# Shaping a nanobody against a Campylobacter Sel1 repeat protein

A lone tryptophan sits in a loop of our target, a Sel1 repeat family protein from Campylobacter concisus, beside helices that mix hydrophobic and charged side chains.

Target sequence: MKKSILFLAFAVLSLSANWDENMQNCINKSDAKACESFTKKLSSECENKDKTSCFLYADMLGRGLGVEKDMVRSYEIFKSLCENGSSEACYELATNICKETA

Starting nanobody: QVQLQESGGGLVQPGGSLRLSCAASGLSFVSPGMSWYRQAPGKERELVATTISYSSSTQYADSVKGRFTISRDNAKNTVSLQMNSLKPEDTAVYYCNLYAYFRGEYRDYWGQGTQVTVSS

The two are predicted to dock like this:
């Protein structure tokens, strides 16, 4: 029960368990075990149609955090989200096109 | 960028209730979670409650469980904290926190805080 980690600017103090430590440790500290747990949860919730989870999972795929890097699958997920109204996903697609032309 | 506006703080007697509200506005963003933190005089800022979109879960500090309820409205990017059975030790500045992805980066965004005073 290692619930000591809490966040952000408050690296010293942790509450007794009320924050998702895997998310924070993955995103802010690139902790490999935390990323595996976080990304697995994102994948599961994306399969349950949570749009936020799908977006974040696509980002993890593109970075290779907690999952083998897969730019093609990342792109396909962003494309689907953009087609279904996610303006942030549409921005990611446009940015990826610019990167390809480098 | 993203702006957070807090409201609902004030002075209340022990046993009373308050409802804090925080609205996020600005450019489009993706957020895995929104939270309330508090800081009492002479103490470090501590997490009070959080709601995480990808798990549909809410989490609370042990000291507020059963008394405080966090809720959110994703369509309006608003989070609220219903505080019941308030105690003098709940006196603090309460801060809204939004953790968000924007343009390739994840950042914390903080409100300016709203004072809650529970007079004994």
């Amino acid at each position: 029960m290692k619930k000591s980690i809490l966040f952000l600017a408050f690296a010293v103090l942790s509450l007794s368990a009320n924050w998702d430590e895997n998310m924070q440790n993955c995103i802010n500290k690139s902790d490999a075990k935390a990323c595996e747990s976080f990304t697995k949860k994102l994948s599961s919730e994306c399969e349950n149609k949570d749009k936020t989870s799908c977006f974040l999972y696509a980002d993890m795929l593109g970075r290779g955090l907690g999952v083998e890097k897969d730019m093609v699958r990342s792109y396909e997920i962003f494309k689907s989200l953009c087609e279904n109204g996610s303006s942030e996903a549409c921005y990611e697609l446009a940015t990826n096109i610019c990167k390809e032309t480098a | 960028q993203v702006q957070l506006q807090e409201s609902g703080g004030g002075l209340v007697q022990p046993g009373g209730s308050l409802r804090l509200s925080c609205a996020a506005s600005g450019l489009s963003f993706v957020s895995p979670g929104m939270s309330w933190y508090r800081q009492a005089p002479g103490k470090e800022r501590e997490l009070v409650a959080t709601t995480i979109s990808y798990s549909s879960s809410t989490q609370y500090a042990d000291s507020v469980k059963g008394r405080f309820t966090i809720s959110r409205d994703n369509a309006k990017n608003t989070v609220s904290l219903q505080m019941n059975s308030l105690k003098p030790e709940d006196t603090a500045v309460y801060y809204c926190n939004l953790y968000a992805y924007f343009r390739g980066e994840y950042r914390d965004y903080w409100g300016q805080g709203t004072q809650v005073t529970v007079s004994s």

That tryptophan is Trp19. At the start, the nanobody's CDR1 loop rests against target Phe55 and Leu56, CDR2 meets Asp20 and Phe38, and CDR3 stretches from Ile27 to Glu92. Each mutant is compared with the parent, the best design so far. All structures and effects on binding here are computational predictions, not measurements.

## 1. Position 99

Phenylalanine in place of Tyr99 in CDR3 is predicted to strengthen binding. The tyrosine only grazes the target, whereas phenylalanine settles against its Met23 and Ile27, although binder Tyr54 loses Met23. Dropping the hydroxyl probably suits this greasy patch. The mutant becomes the parent.

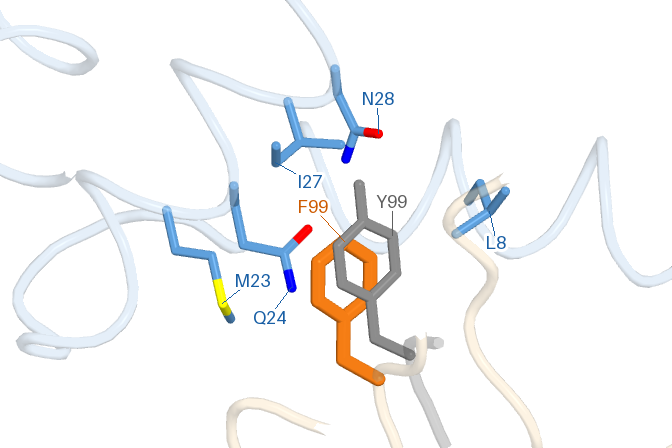
Phenylalanine (orange) in place of Tyr99 (gray), with target Met23, Gln24 and Ile27 in blue. The close-ups each come from a single predicted structure, whose polar contacts are dashed; some don't hold up in repeat predictions, and the text doesn't count them.

## 2. Positions 55, 57, 99 and 106

With glycine in place of Ser55, tyrosine in place of Ser57, proline in place of Phe99 and asparagine in place of Tyr106, the nanobody is expected to be a far weaker binder. No reliable pose emerges. Removing both CDR3 rings that cover target Ile27 is a plausible cause.

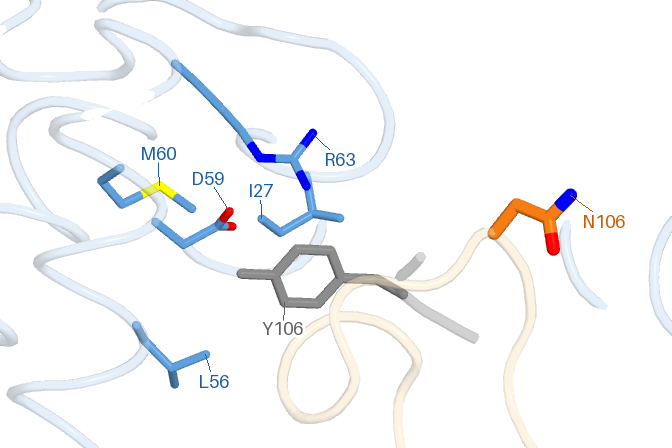
Asparagine in place of Tyr106, overlaid on the parent's pose near target Ile27, Leu56 and Asp59.

## 3. Positions 30, 52, 101 and 106

Leucine in place of Val30, valine in place of Ile52, phenylalanine in place of Tyr101 and asparagine in place of Tyr106 are computed to be highly unfavorable. The mutant cannot be placed confidently. The parent's two tyrosines hydrogen-bond to target Glu92 and Asp59, so their hydroxyls may be missed.

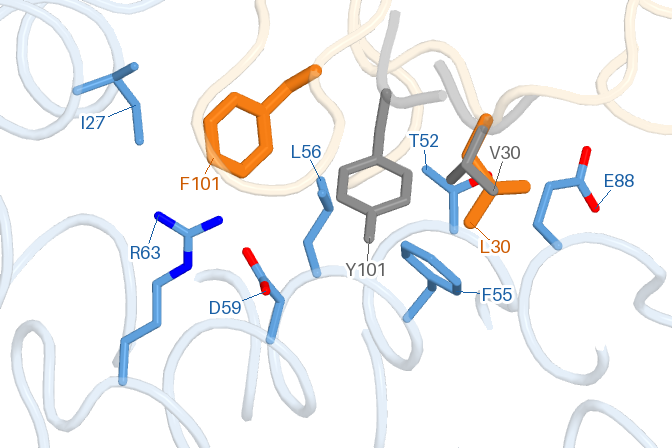
Phenylalanine in place of Tyr101 and leucine in place of Val30, with target Phe55, Asp59 and Glu88.

## 4. Position 54

Phenylalanine in place of Tyr54 in CDR2 is predicted to weaken binding. The ring leaves target Phe38 and Lys41 for Trp19, Glu45, Asp50 and Thr52. The hydroxyl may help position it, and acidic neighbors seem poor company for a nonpolar ring.

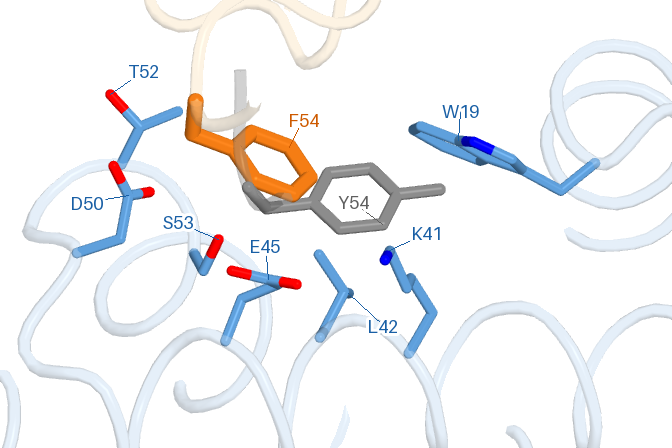
Phenylalanine in place of Tyr54, among target Trp19, Leu42, Glu45 and Asp50.

## 5. Positions 32, 52, 54 and 103

Predicted binding is essentially unchanged with leucine in place of Pro32, serine in place of Ile52, phenylalanine in place of Tyr54 and glycine in place of Arg103. The nanobody shifts: Leu32 retains target Met23 and Leu56, Phe54 reaches Phe38 and Leu56, and Gly103 gives up Glu88 and Tyr91. Something apparently offsets the cost of Phe54, but the parent stays.

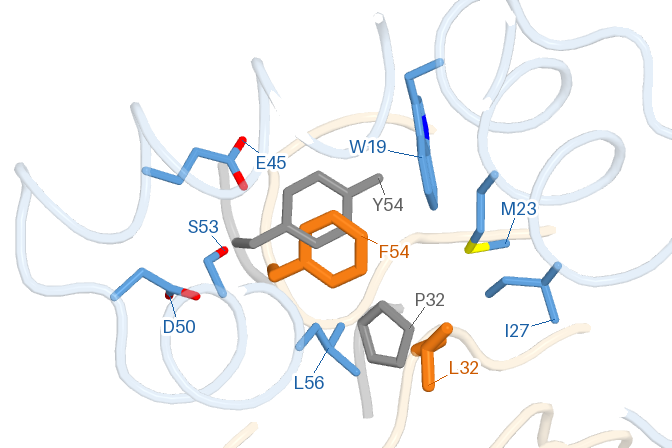
Phenylalanine in place of Tyr54 and leucine in place of Pro32, with target Trp19, Met23 and Leu56.

## 6. Positions 28, 30, 53 and 55

Glutamine in place of Ser28, lysine in place of both Val30 and Ser53, and tryptophan in place of Ser55 are predicted to weaken binding sharply. The pose is uncertain. One suspect is the charge at position 30, where valine lies against target Phe55 and Leu56.

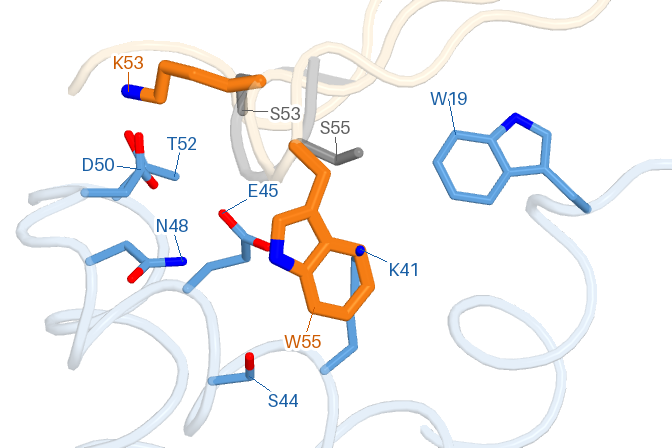
Tryptophan in place of Ser55 and lysine in place of Ser53, overlaid on the parent's pose near target Lys41, Glu45 and Asp50.

## 7. Position 55

Leucine in place of Ser55 in CDR2 is computed to be unfavorable. Serine skims target Lys41 and Glu45, while leucine presses on Lys41. The added contact does not explain the loss, though a hydrophobic group may fit poorly beside these charges.

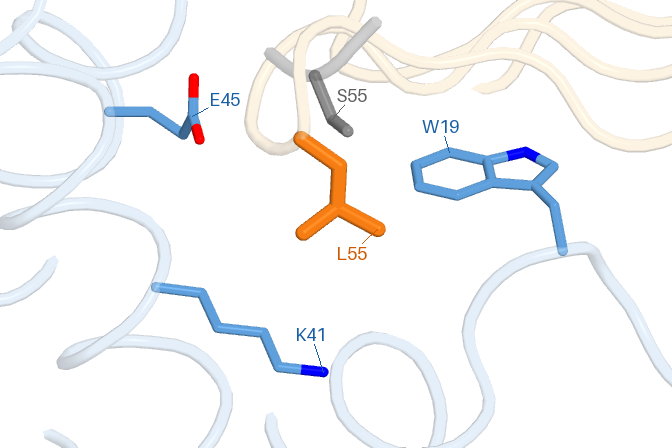
Leucine in place of Ser55, beside target Lys41 and Glu45.

## 8. Positions 31 and 59

A much weaker binder is expected from glycine in place of Ser31 and leucine in place of Gln59. There is no dependable pose to inspect. Glycine might loosen CDR1, or leucine might disturb the contact glutamine makes with target Trp19.

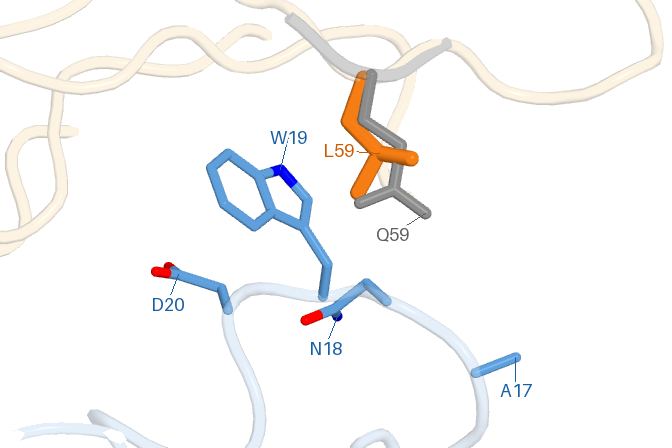
Leucine in place of Gln59, overlaid on the parent's pose near target Asn18 and Trp19.

## 9. Positions 53 and 103

Tyrosine in place of Ser53 and leucine in place of Arg103 are computed to be strongly unfavorable. The binding geometry is unresolved. Leucine removes a positive charge near target Glu88, while tyrosine adds bulk near Asp50 and Thr52; either could be responsible.

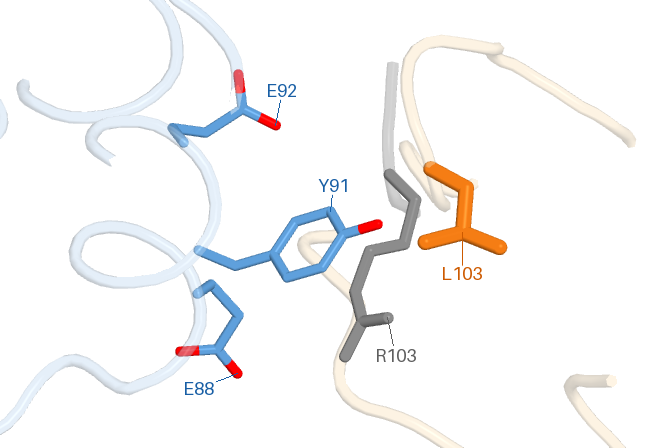
Leucine in place of Arg103, with target Glu88, Tyr91 and Glu92.

## 10. Positions 29 and 32

With leucine in place of Phe29 and isoleucine in place of Pro32, both in CDR1, the mutant is expected to be a stronger binder. Leu29 merely brushes target Glu88. Ile32 keeps target Leu56 but leaves Met23, which binder Tyr54 picks up, and Phe99 loses target Ile27. Replacing proline may let the loops settle differently, though neither mutation is tested alone. Both are carried forward.

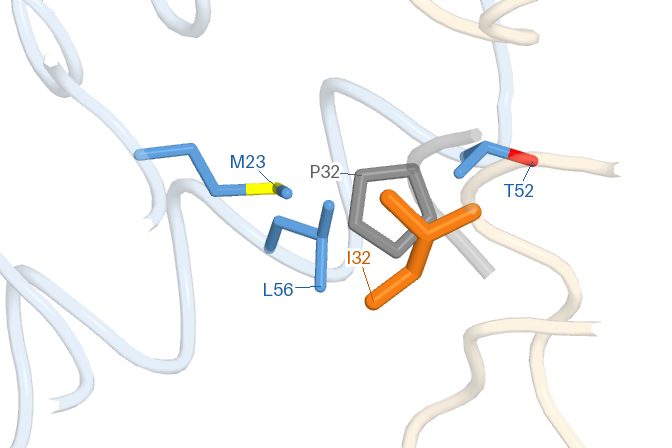
Isoleucine in place of Pro32, with target Met23, Thr52 and Leu56.

## 11. Positions 33, 54, 99 and 104

Lysine in place of Gly33, arginine in place of Tyr54, glutamine in place of Phe99 and leucine in place of Gly104 are predicted to weaken binding greatly. In a shifted pose, Arg54 forms a salt bridge with target Glu45 but abandons Met23, Phe38 and Leu42, and Gln99 finds no lasting partner. The ion pair probably cannot repay the lost aromatic packing.

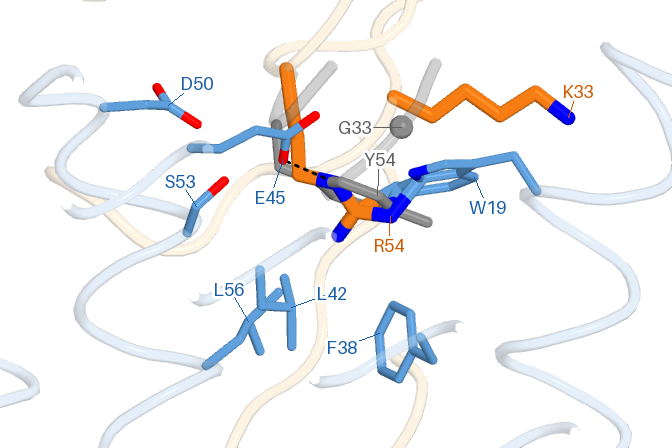
Arginine in place of Tyr54 and lysine in place of Gly33, with target Trp19, Phe38 and Glu45.

## 12. Positions 33, 52, 53 and 101

Tyrosine in place of both Gly33 and Ile52, leucine in place of Ser53 and arginine in place of Tyr101 are computed to be favorable. The nanobody repositions. Where glycine made no steady contact, Tyr33 hydrogen-bonds to target Ser16 and Asn18. Where isoleucine simply leaned on target Trp19, Tyr52 bonds to the backbone of Trp19 and Asp20. Binder Tyr37 and Asp108 also gain bonds to this loop's backbone.

In CDR3, Arg101 keeps target Phe55 and forms salt bridges with Asp59 and Glu92, despite the nearby positive Arg63. Leu53 hardly engages. Together, the gains seem to outweigh hydrogen bonds lost by binder Gln59, Gly104 and Tyr106, and all four mutations join the parent.

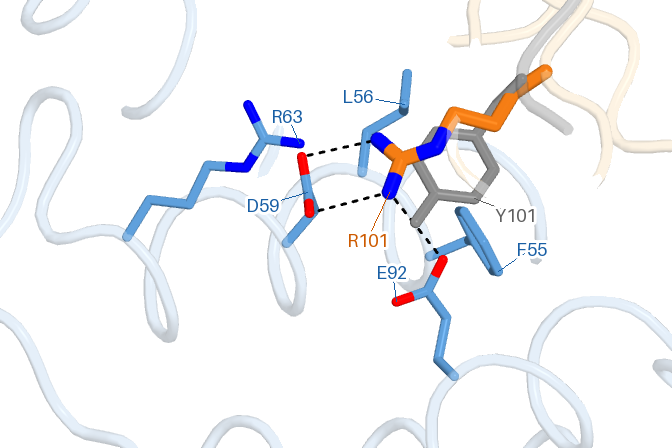
Arginine in place of Tyr101, with target Phe55, Asp59, Arg63 and Glu92.

## 13. Position 30

Serine in place of Val30 in CDR1 is expected to give a weaker binder. Both residues touch target Phe55 and Glu88, so the difference probably lies in contact quality: a small polar side chain covers an aromatic ring less well than valine.

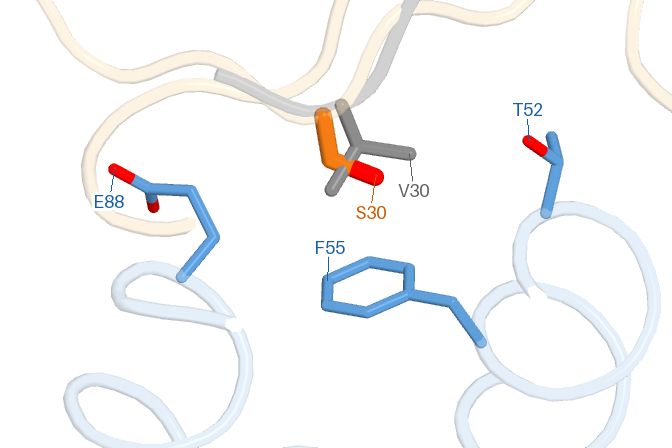
Serine in place of Val30, beside target Phe55 and Glu88.

## 14. Position 54

On its own, arginine in place of Tyr54 is predicted to weaken binding severely. Tyrosine hydrogen-bonds to target Asp20 and nestles among Met23, Phe38, Leu42 and Leu56. Arginine touches only target Asp50, and the pose moves. This hydrophobic pocket apparently has little use for a flexible cation.

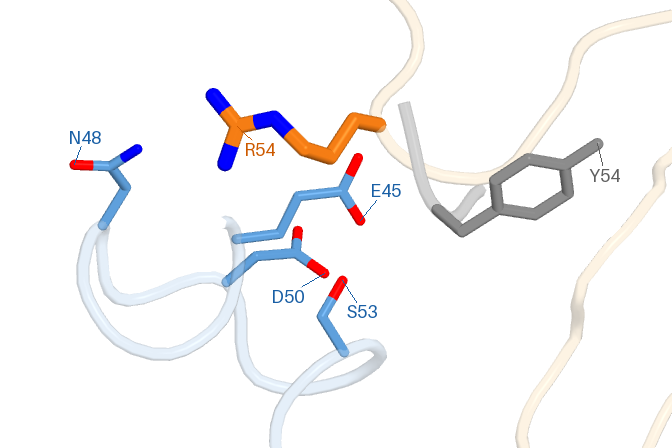
Arginine in place of Tyr54, with the parent overlaid on the new pose near target Glu45 and Asp50.

## 15. Positions 28, 33, 52 and 55

Glutamate in place of Ser28, aspartate in place of Tyr33, tryptophan in place of Tyr52 and tyrosine in place of Ser55 are computed to be very unfavorable. As the pose changes, Glu28 still bonds to target Ser87 and Tyr55 gains Asp20. Positions 33 and 52, however, lose their hydrogen bonds to the target loop, which is likely the larger effect.

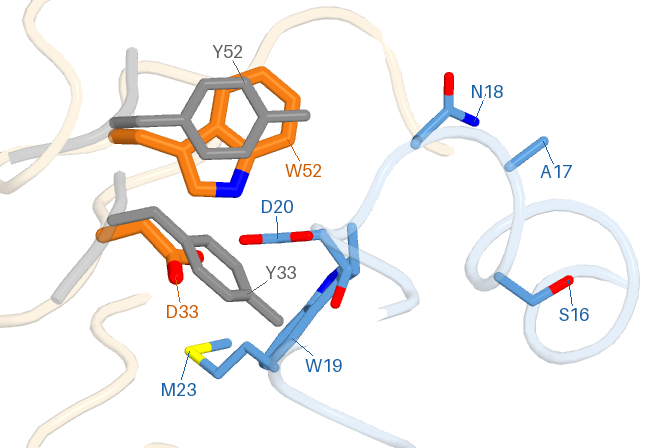
Tryptophan in place of Tyr52 and aspartate in place of Tyr33, along target Ser16 to Asp20.

## 16. Positions 28, 102, 103 and 108

A far weaker binder is expected with threonine in place of Ser28, leucine in place of Phe102, serine in place of Arg103 and glutamine in place of Asp108. CDR3 loses its packing and salt bridge with target Glu88, and hydrogen bonds to Ser87 and the Ser16 backbone disappear. The cost may be shared among these losses.

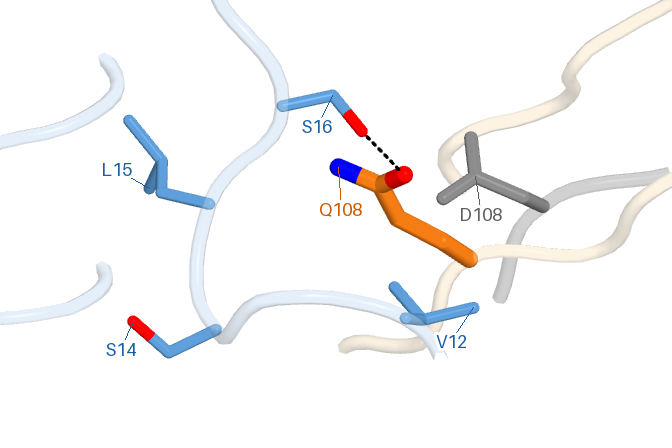
Glutamine in place of Asp108, near target Leu15 and Ser16.

## 17. Positions 29, 30, 53 and 108

Glutamine in place of Leu29, asparagine in place of Val30, isoleucine in place of Leu53 and glutamate in place of Asp108 are predicted to weaken binding substantially. Gln29 and Ile53 gain packing, but Glu108 loses target Ser16 and Asn30 puts a polar group against Phe55. Those last two changes are plausible causes.

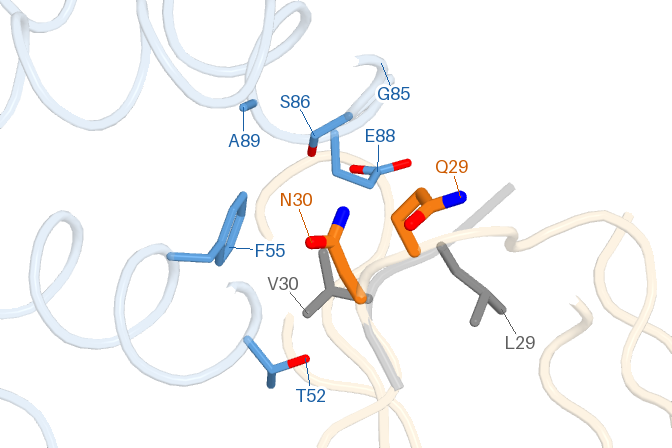
Asparagine in place of Val30 and glutamine in place of Leu29, with target Phe55, Ser86 and Glu88.

## 18. Positions 29, 52, 55 and 108

Phenylalanine in place of both Leu29 and Ser55, alanine in place of Tyr52 and serine in place of Asp108 are computed to be highly unfavorable. Ala52 and Ser108 release the target loop, the pose shifts, and binder Tyr54 loses its bond to target Asp20. New packing from position 55 onto target Lys41 and Glu45 apparently cannot compensate.

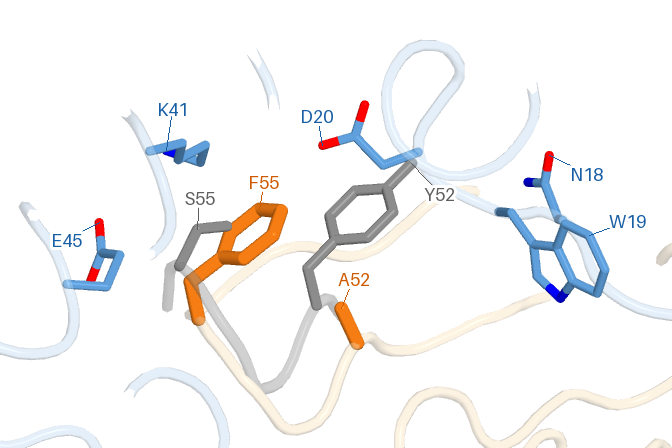
Phenylalanine in place of Ser55 and alanine in place of Tyr52, with target Trp19, Asp20, Lys41 and Glu45.

## What this target wants

The best design is mutant 12, which accumulates Leu29, Ile32, Tyr33, Tyr52, Leu53, Phe99 and Arg101. Its interface is confidently modelled, and it is expected to be a far stronger binder than the starting nanobody.

Final sequence: QVQLQESGGGLVQPGGSLRLSCAASGLSLVSIYMSWYRQAPGKERELVATTYLYSSSTQYADSVKGRFTISRDNAKNTVSLQMNSLKPEDTAVYYCNLFARFRGEYRDYWGQGTQVTVSS

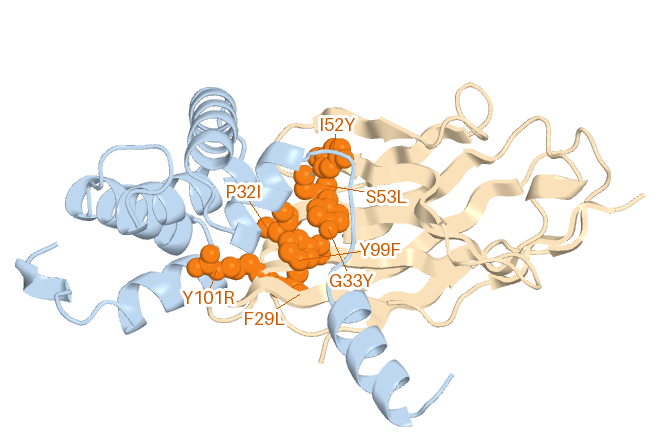
The final complex, with the target pale blue, the binder pale orange and side chains that differ from the start as orange spheres.

The predictions favor hydrophobic side chains against the target's helices: tyrosine at binder position 54 in the pocket around Phe38 and Leu42, phenylalanine at 99 on Met23, and valine at 30 on Phe55. Single mutations support each of these.

On evidence from combined mutations, they also favor isoleucine at 32 against target Leu56, and hydrogen-bonding partners for the Trp19 loop: tyrosines at 33 and 52 and aspartate at 108. Arginines at 101 and 103 complement the target's acidic Asp59, Glu92 and Glu88.

The predictions argue against a polar residue at binder position 30, arginine at 54, hydrophobic bulk at 55, and giving up the hydrogen bonds to the target loop in exchange for packing elsewhere.